# Tuning a nanobody against AmpR

The target is the HTH-type transcriptional activator AmpR from Enterobacteriaceae.

Target sequence: MSKRLPPLNALRVFDAAARHLSFTRAAEELFVTQAAVSHQIKSLEDFLGLKLFRRRNRSLLLTEEGQSYFLDIKEIFFAINRRDA

Starting nanobody, numbered sequentially rather than by an antibody scheme: QVQLQESGGGLVQPGGSLRLSCAASGLISRIHFMSWYRQAPGKERELVATTSSETGSTQYADSVKGRFTISRDNAKNTVSLQMNSLKPEDTAVYYCNLLASTSRRPGNYWGQGTQVTVSS

The predicted pose of the binder on its target:
Amino acid sequence: MSKRLPPLNALRVFDAAARHLSFTRAAEELFVTQAAVSHQIKSLEDFLGLKLFRRRNRSLLLTEEGQSYFLDIKEIFFAINRRDA
Amino acid sequence: QVQLQESGGGLVQPGGSLRLSCAASGLISRIHFMSWYRQAPGKERELVATTSSETGSTQYADSVKGRFTISRDNAKNTVSLQMNSLKPEDTAVYYCNLLASTSRRPGNYWGQGTQVTVSS
């Protein structure tokens, strides 16, 4: 086991929010509310001590840290999927 | 290794149009995001447009909304930027960027850039 692991559900939420560049569309994919998505992302950001998203006049974008973290979680998801396939 | 080749830059008068293209090659397993950035002299590099390959979602810098359109062809691993109603402040080197996975690991890949100059 690694040292500290973030909640896995928060990683799932982050992945969806990043892919859609939208908390609303992530919420639709995950069958939860937008408020739940927002809460999970804030909790993940607090856990990491980093901002993963930024807003620019209604546009939701990944920060540089968010892009790096997205690549990290894709590596984790690739490893899990190889074992399950 | 992933390689990115930009094309379509040049000199154009204000109000004109250009279409940038970026072709990605190499051992790419999956593309996550395709984006265009730009860097003007004396300024930091800034995001211009991005598209999610999986969802098709797009986002634009406010300064280019309504004038620029990002599009992609996943079958050819090509992303384009249609730039209309160009202004002198759009003058910059434009960079193609790919967040993608190869067979070994995810990575952040950059092209060499193409100059766009908007001048009367």
């Amino acid at each position: 086991m690694s040292k500290r692991l973030p909640p896995l559900n928060a990683l799932r939420v982050f992945d969806a929010a990043a892919r859609h560049l939208s908390f609303t569309r992530a919420a639709e994919e995950l069958f939860v509310t937008q408020a739940a998505v927002s809460h999970q992302i804030k909790s993940l950001e607090d856990f990491l001590g980093l901002k993963l998203f930024r807003r620019r006049n209604r546009s939701l974008l990944l920060t540089e840290e968010g892009q790096s973290y997205f690549l990290d979680i894709k590596e984790i998801f690739f490893a899990i999927n190889r074992r399950d396939a | 290794q992933v390689q990115l080749q930009e094309s379509g830059g040049g000199l154009v008068q204000p109000g004109g149009s250009l279409r940038l293209s970026c072709a990605a090659s190499g051992l790419i397993s999956r593309i996550h995001f395709m984006s265009w950035y730009r860097q003007a002299p004396g300024k930091e590099r800034e995001l211009v447009a991005t598209t999610s390959s999986e969802t098709g979602s797009t986002q634009y810098a406010d300064s280019v909304k309504g004038r620029f359109t990002i599009s992609r062809d996943n079958a050819k691993n090509t992303v384009s930027l249609q730039m209309n109603s160009l202004k002198p402040e759009d003058t910059a080197v434009y960079y193609c960027n790919l967040l993608a996975s190869t067979s070994r690991r995810p990575g952040n890949y950059w092209g060499q850039g193409t100059q766009v100059t908007v001048s009367s």

Nothing here is measured in a lab: the structures and the effects on binding are all a model's predictions.

## 1. What does Glu54→Asp + Ser101→Asp do?

The nanobody is predicted to bind more weakly. In its CDR2 loop, Glu54 forms a salt bridge with target Arg19; the shorter Asp keeps the contact but loses the bridge. In CDR3, Ser101 rests against target Phe78, whereas Asp101 finds no lasting partner, perhaps because a charge suits that aromatic surface poorly.

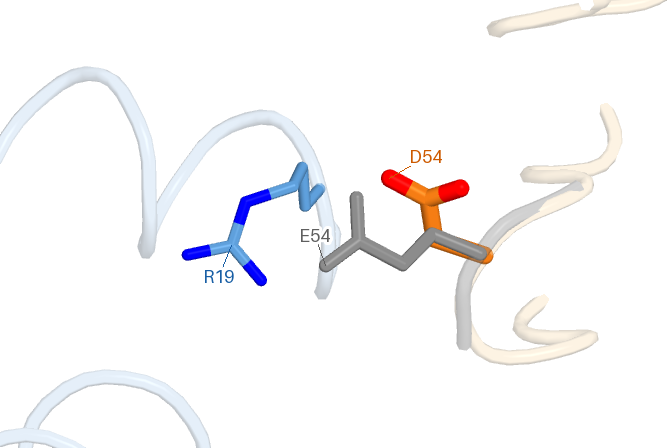
Glu54→Asp, with the old side chain in gray, the new one in orange and target Arg19 in blue. Dashes in these pictures mark polar contacts in a single prediction; the text counts only contacts that most of the models share.

## 2. How does Ser57→Ala + Ala100→Gly fare?

This is a predicted gain, and the design becomes the template for further mutations. In CDR2, Ala57 gives up serine's hydrogen bonds to target Arg25 and the His20 backbone, but lies against both His20 and Leu21. Nonpolar contact may be worth more here, though CDR3's Gly100, which just brushes target Leu71, could also contribute.

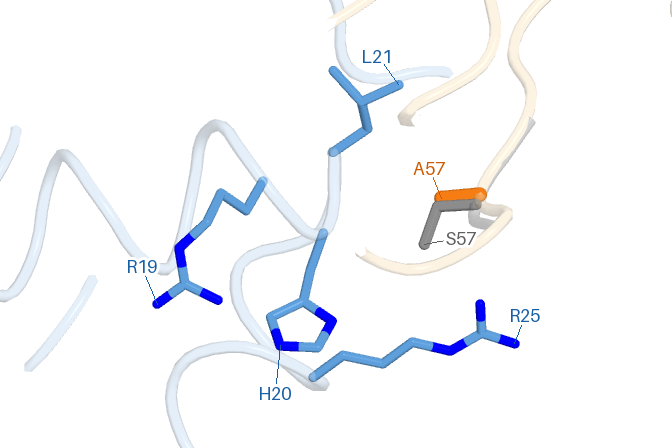
Ser57→Ala beside target Arg19, His20, Leu21 and Arg25.

## 3. What comes of Phe33→Leu + Leu99→Phe?

The swap brings a large predicted loss. Phe33 in CDR1 contacts target Leu21, Leu62 and Phe70, and the smaller leucine misses Leu62. Phe99 in CDR3 keeps target Leu71 but trades Gln67 for Phe70 and Lys74. The whole nanobody shifts, suggesting that these hydrophobic positions are sensitive to shape.

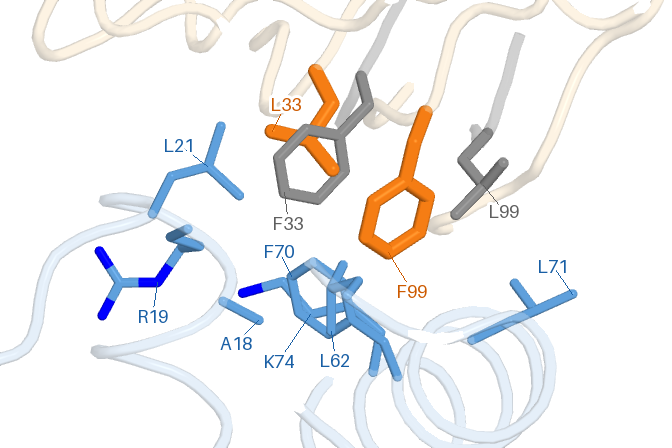
Phe33→Leu + Leu99→Phe among target Leu21, Leu62, Phe70, Leu71 and Lys74.

## 4. What about Ala57→Ser + Gly107→Glu?

The pair is computed to be strongly unfavorable. Ser57 regains its hydrogen bond to the target's His20 backbone but loses alanine's packing against His20 and Leu21. Position 107 in CDR3 only grazes target Leu71 either way, so any cost there might come from added charge or lost glycine flexibility.

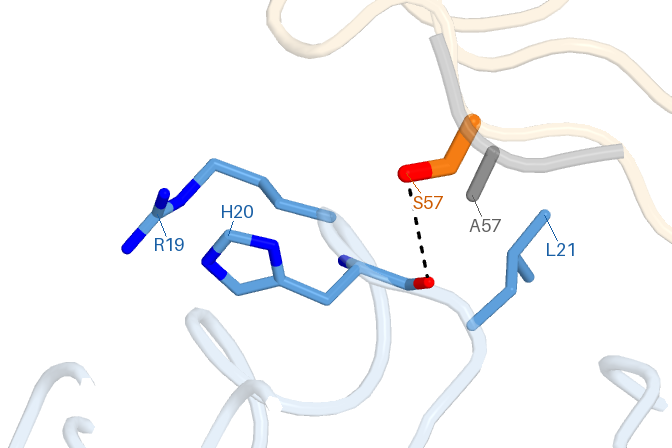
Ala57→Ser next to target Arg19, His20 and Leu21.

## 5. Where does Thr55→Ser + Ser103→Asn lead?

It leads to a predicted loss. Ser55 preserves the CDR2 hydrogen bond to the target's Arg19 backbone but, lacking threonine's methyl group, no longer nestles against Arg19 and His20. That is a plausible cause, since CDR3 position 103 has no stable contact before or after.

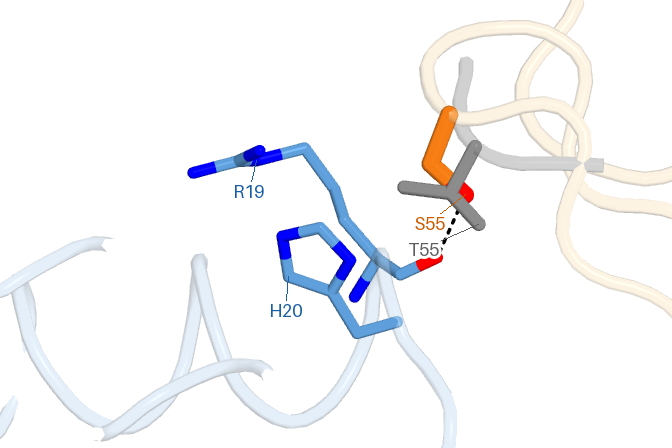
Thr55→Ser with target Arg19 and His20.

## 6. What happens with Thr50→Ile + Gly100→Val?

This design is predicted to bind more tightly and takes over as the template. In CDR2, Thr50 only skims target Leu21 and Leu61, while isoleucine settles against Leu21, a natural hydrophobic match. Val100 remains at the fringe of target Leu71. Binder Phe33 and Tyr37 also pick up target Ala18 and Glu64, respectively, so the benefit may be spread out.

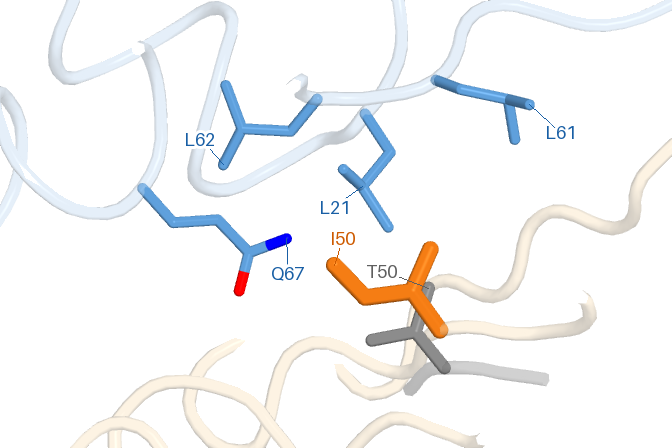
Thr50→Ile near target Leu21, Leu61, Leu62 and Gln67.

## 7. How does Ile50→Thr + Thr55→Leu compare?

Predicted binding is much weaker. Thr50 surrenders the close contact with target Leu21. Leu55 still lies against target Arg19 and His20, but has no hydroxyl for the Arg19 backbone. Together with trial 5, this suggests that position 55 uses both threonine's hydroxyl and its methyl, although neither trial isolates it.

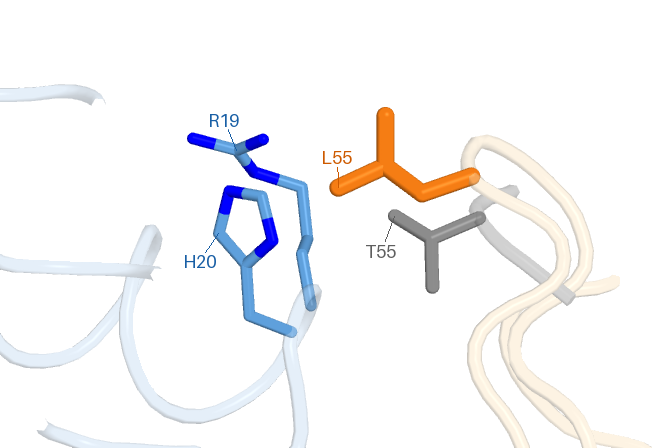
Thr55→Leu alongside target Arg19 and His20.

## 8. What is the effect of His32→Gly + Ala57→Ser?

The effect is computed to be unfavorable. Glycine removes the CDR1 ring that leans on target Phe70 and Lys74. Ser57 bonds to the target's His20 backbone and this time keeps its packing on His20 and Leu21, which makes the missing histidine the likelier explanation.

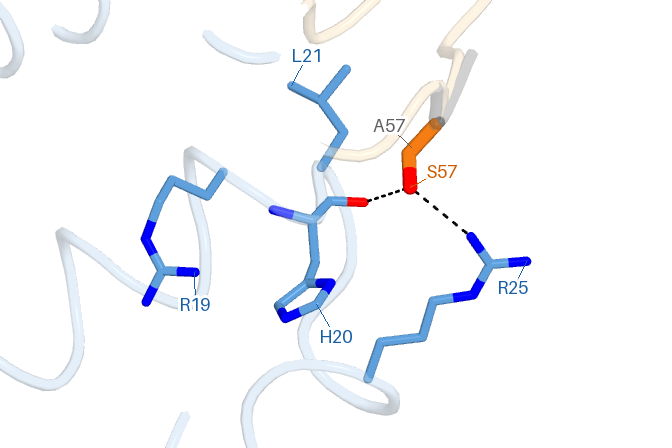
Ala57→Ser amid target Arg19, His20, Leu21 and Arg25.

## 9. What follows from Ser52→Arg + Ser103→Tyr?

A large predicted loss follows, and the nanobody cannot be placed reliably on the target. In the template, the small Ser52 of CDR2 hydrogen-bonds to the target's Arg19 backbone, while Ser103 has no regular partner. Arginine may be too bulky for that close approach, but there are no trustworthy new contacts to check.

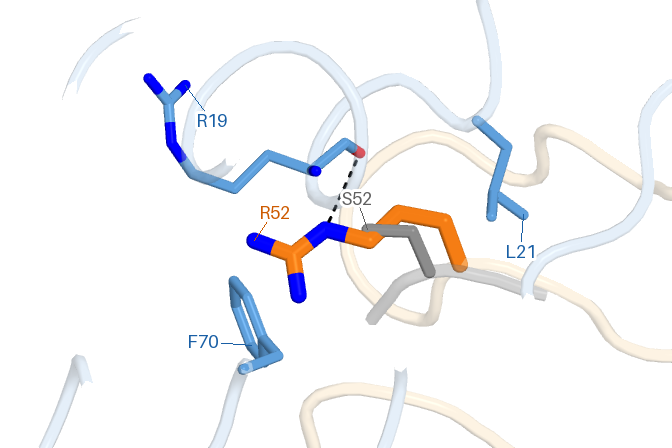
Ser52→Arg with target Arg19, Leu21 and Phe70.

## 10. How does Phe33→Tyr + Asn108→Ile turn out?

The variant is predicted to bind more weakly. Tyr33 retains target Leu21, Leu62 and Phe70, and replaces packing on Ala18 with a hydrogen bond to its backbone. In CDR3, Ile108 adds contact with target Leu71. These local contacts do not explain the loss; burying a hydroxyl may be costly, and binder framework residues Asp62 and Lys65 lose hydrogen bonds to the target.

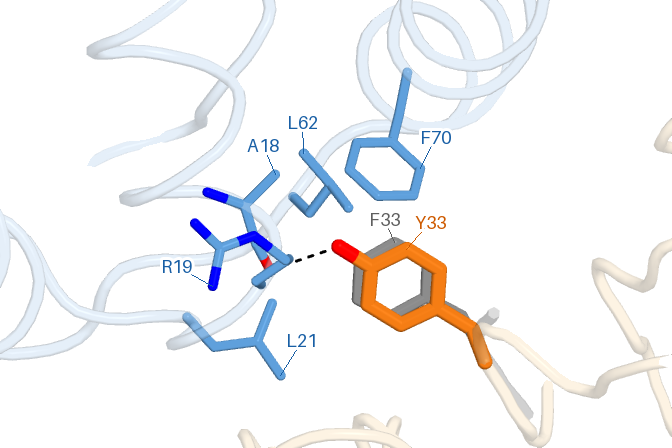
Phe33→Tyr among target Ala18, Leu21, Leu62 and Phe70.

## 11. What does Pro106→Leu + Gly107→Leu bring?

It brings a steep predicted loss. Leu106 presses against target Leu71, Lys74 and Glu75, where proline made only glancing contact, while Leu107 has no steady partner. Proline and glycine both have unusual backbone preferences, so replacing them may disturb CDR3 more than the extra packing repays.

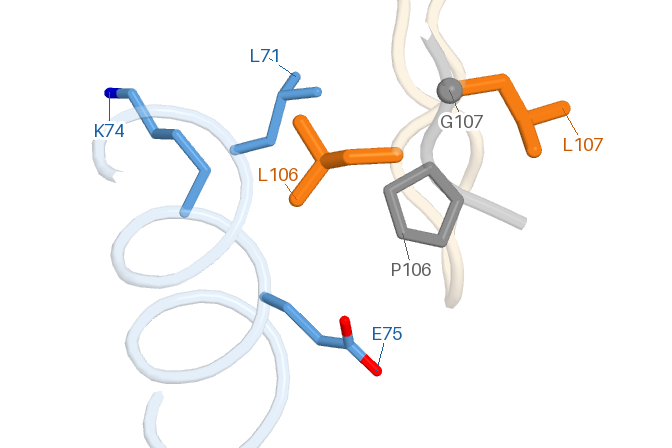
Pro106→Leu + Gly107→Leu by target Leu71, Lys74 and Glu75.

## 12. What about Ser29→Asp + Val100→Gly + Thr102→Val?

The trio is computed to be favorable and is carried forward as the template. Positions 29 and 102 make no lasting target contact, and position 100 still only brushes target Leu71. The effect looks indirect: CDR1's Arg30 now forms a salt bridge with target Glu75 and lies against Phe78, while binder Ile50 meets target Gln67. No single mutation can be credited.

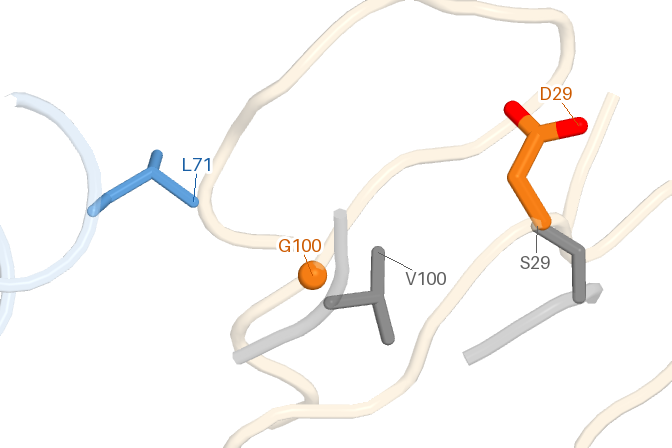
Val100→Gly and Ser29→Asp, shown with target Leu71.

## 13. How does Arg30→Asn + Ile50→Asn fare?

The nanobody is predicted to bind far more weakly. Short, neutral Asn30 loses both the salt bridge to target Glu75 and the contact with Phe78. Asn50 hardly reaches target Leu21 and Gln67, whereas isoleucine fits against Gln67. Either change could account for much of the cost.

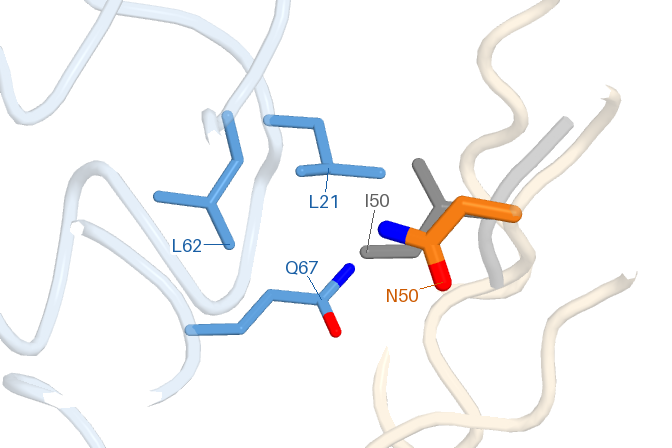
Ile50→Asn near target Leu21, Leu62 and Gln67.

## 14. What comes of Ile50→Thr + Gly107→Glu?

The result is a large predicted loss. Thr50 loosens the contact with target Gln67, Glu107 gains nothing at target Leu71, and binder Arg30 lets go of target Glu75 and Phe78. Every trial replacing Ile50 with a polar residue has fared badly, though always alongside another mutation.

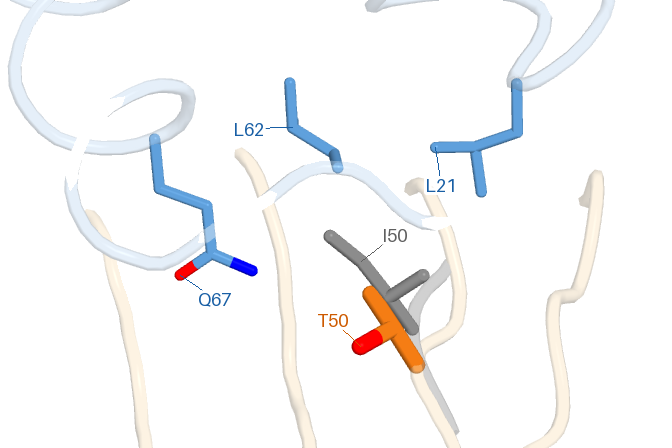
Ile50→Thr beside target Leu21, Leu62 and Gln67.

## 15. What does Arg30→Lys + Phe33→Leu + Thr58→Arg do?

Predicted binding weakens. Lys30 keeps the positive charge but holds neither target Glu75 nor Phe78, hinting that arginine's reach and flat end group matter. Leu33 retains target Phe70 while losing Ala18, Leu21 and Leu62. In CDR2, Arg58 drops threonine's faint contact with target Leu21.

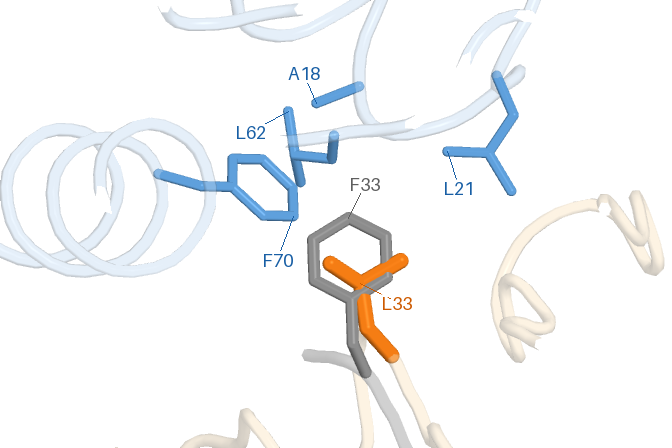
Phe33→Leu with target Ala18, Leu21, Leu62 and Phe70.

## 16. Where does Thr51→Val + Thr58→Pro lead?

Predicted binding is essentially unchanged, so the template stays. Val51 gains a marginal contact with target Leu21, and Pro58 keeps one. Elsewhere in CDR2, Ser52 gains packing on target Leu21 while Ala57 loses its own on His20 and Leu21, changes that may offset each other.

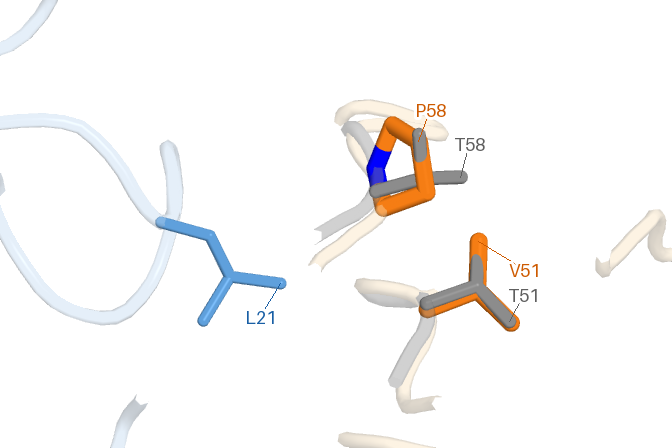
Thr51→Val + Thr58→Pro around target Leu21.

## 17. What happens with Thr51→Ile + Gly100→Ser + Ser101→Asn?

The combination is computed to be highly unfavorable. None of the new side chains engages the target, whereas Gly100 and Ser101 lightly touched target Leu71 and Glu75, respectively. Binder Arg30 loses target Glu75 and Phe78, and binder Glu54 loses a salt bridge to target Lys74, so altered loop shapes may be responsible.

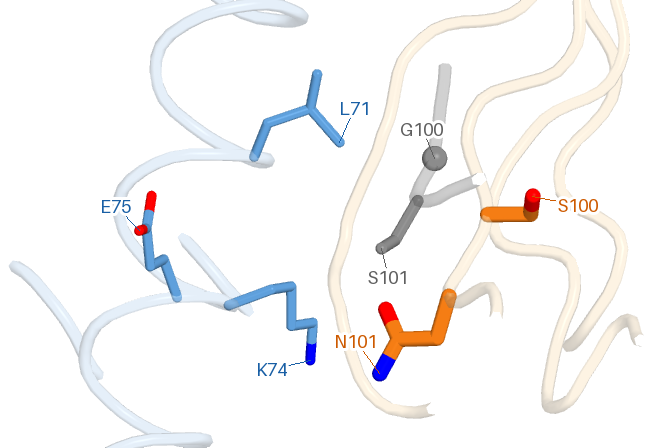
Gly100→Ser + Ser101→Asn near target Leu71, Lys74 and Glu75.

## What does AmpR want from a binder?

The best design comes from trial 12 and differs from the start by Ser29→Asp + Thr50→Ile + Ser57→Ala + Ala100→Gly + Thr102→Val. It is predicted to bind much more tightly than the starting nanobody, with a confidently modelled interface.

Final sequence: QVQLQESGGGLVQPGGSLRLSCAASGLIDRIHFMSWYRQAPGKERELVAITSSETGATQYADSVKGRFTISRDNAKNTVSLQMNSLKPEDTAVYYCNLLGSVSRRPGNYWGQGTQVTVSS

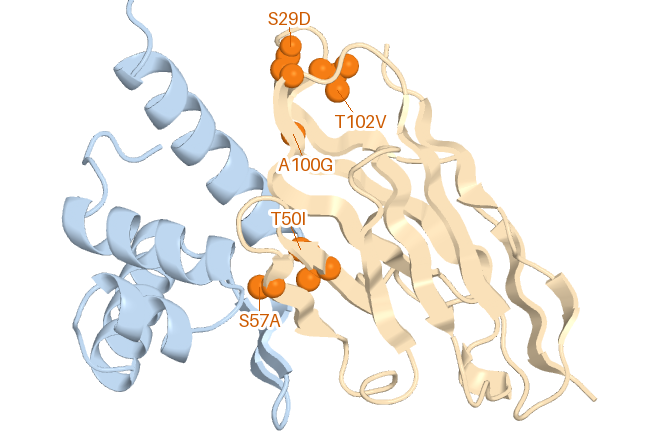
The final complex, with the target in pale blue, the binder in pale orange and side chains that differ from the start as orange spheres.

Because mutations came in groups, preferences at single positions are inferences. At the center, the predictions favor well-fitted nonpolar side chains: Phe33 against target Ala18, Leu21, Leu62 and Phe70, Ile50 beside target Gln67, and Leu99 against target Gln67 and Leu71.

Along target Arg19 to Leu21, they favor compact residues and backbone hydrogen bonds. Binder Ser52, Thr55 and the longer Gln59 supply the bonds, while Ala57 adds close packing. Around this core, they favor Arg30 reaching target Glu75 and Phe78, His32 on target Phe70 and Lys74, and Glu54 pairing with target Arg19 and Lys74.

The predictions argue against leucine or tyrosine at binder position 33, polar residues at 50, bulk at 52, and substitutes for Arg30 or Thr55. They also favor keeping Pro106 and Gly107 in CDR3, where loop shape may matter more than extra contact.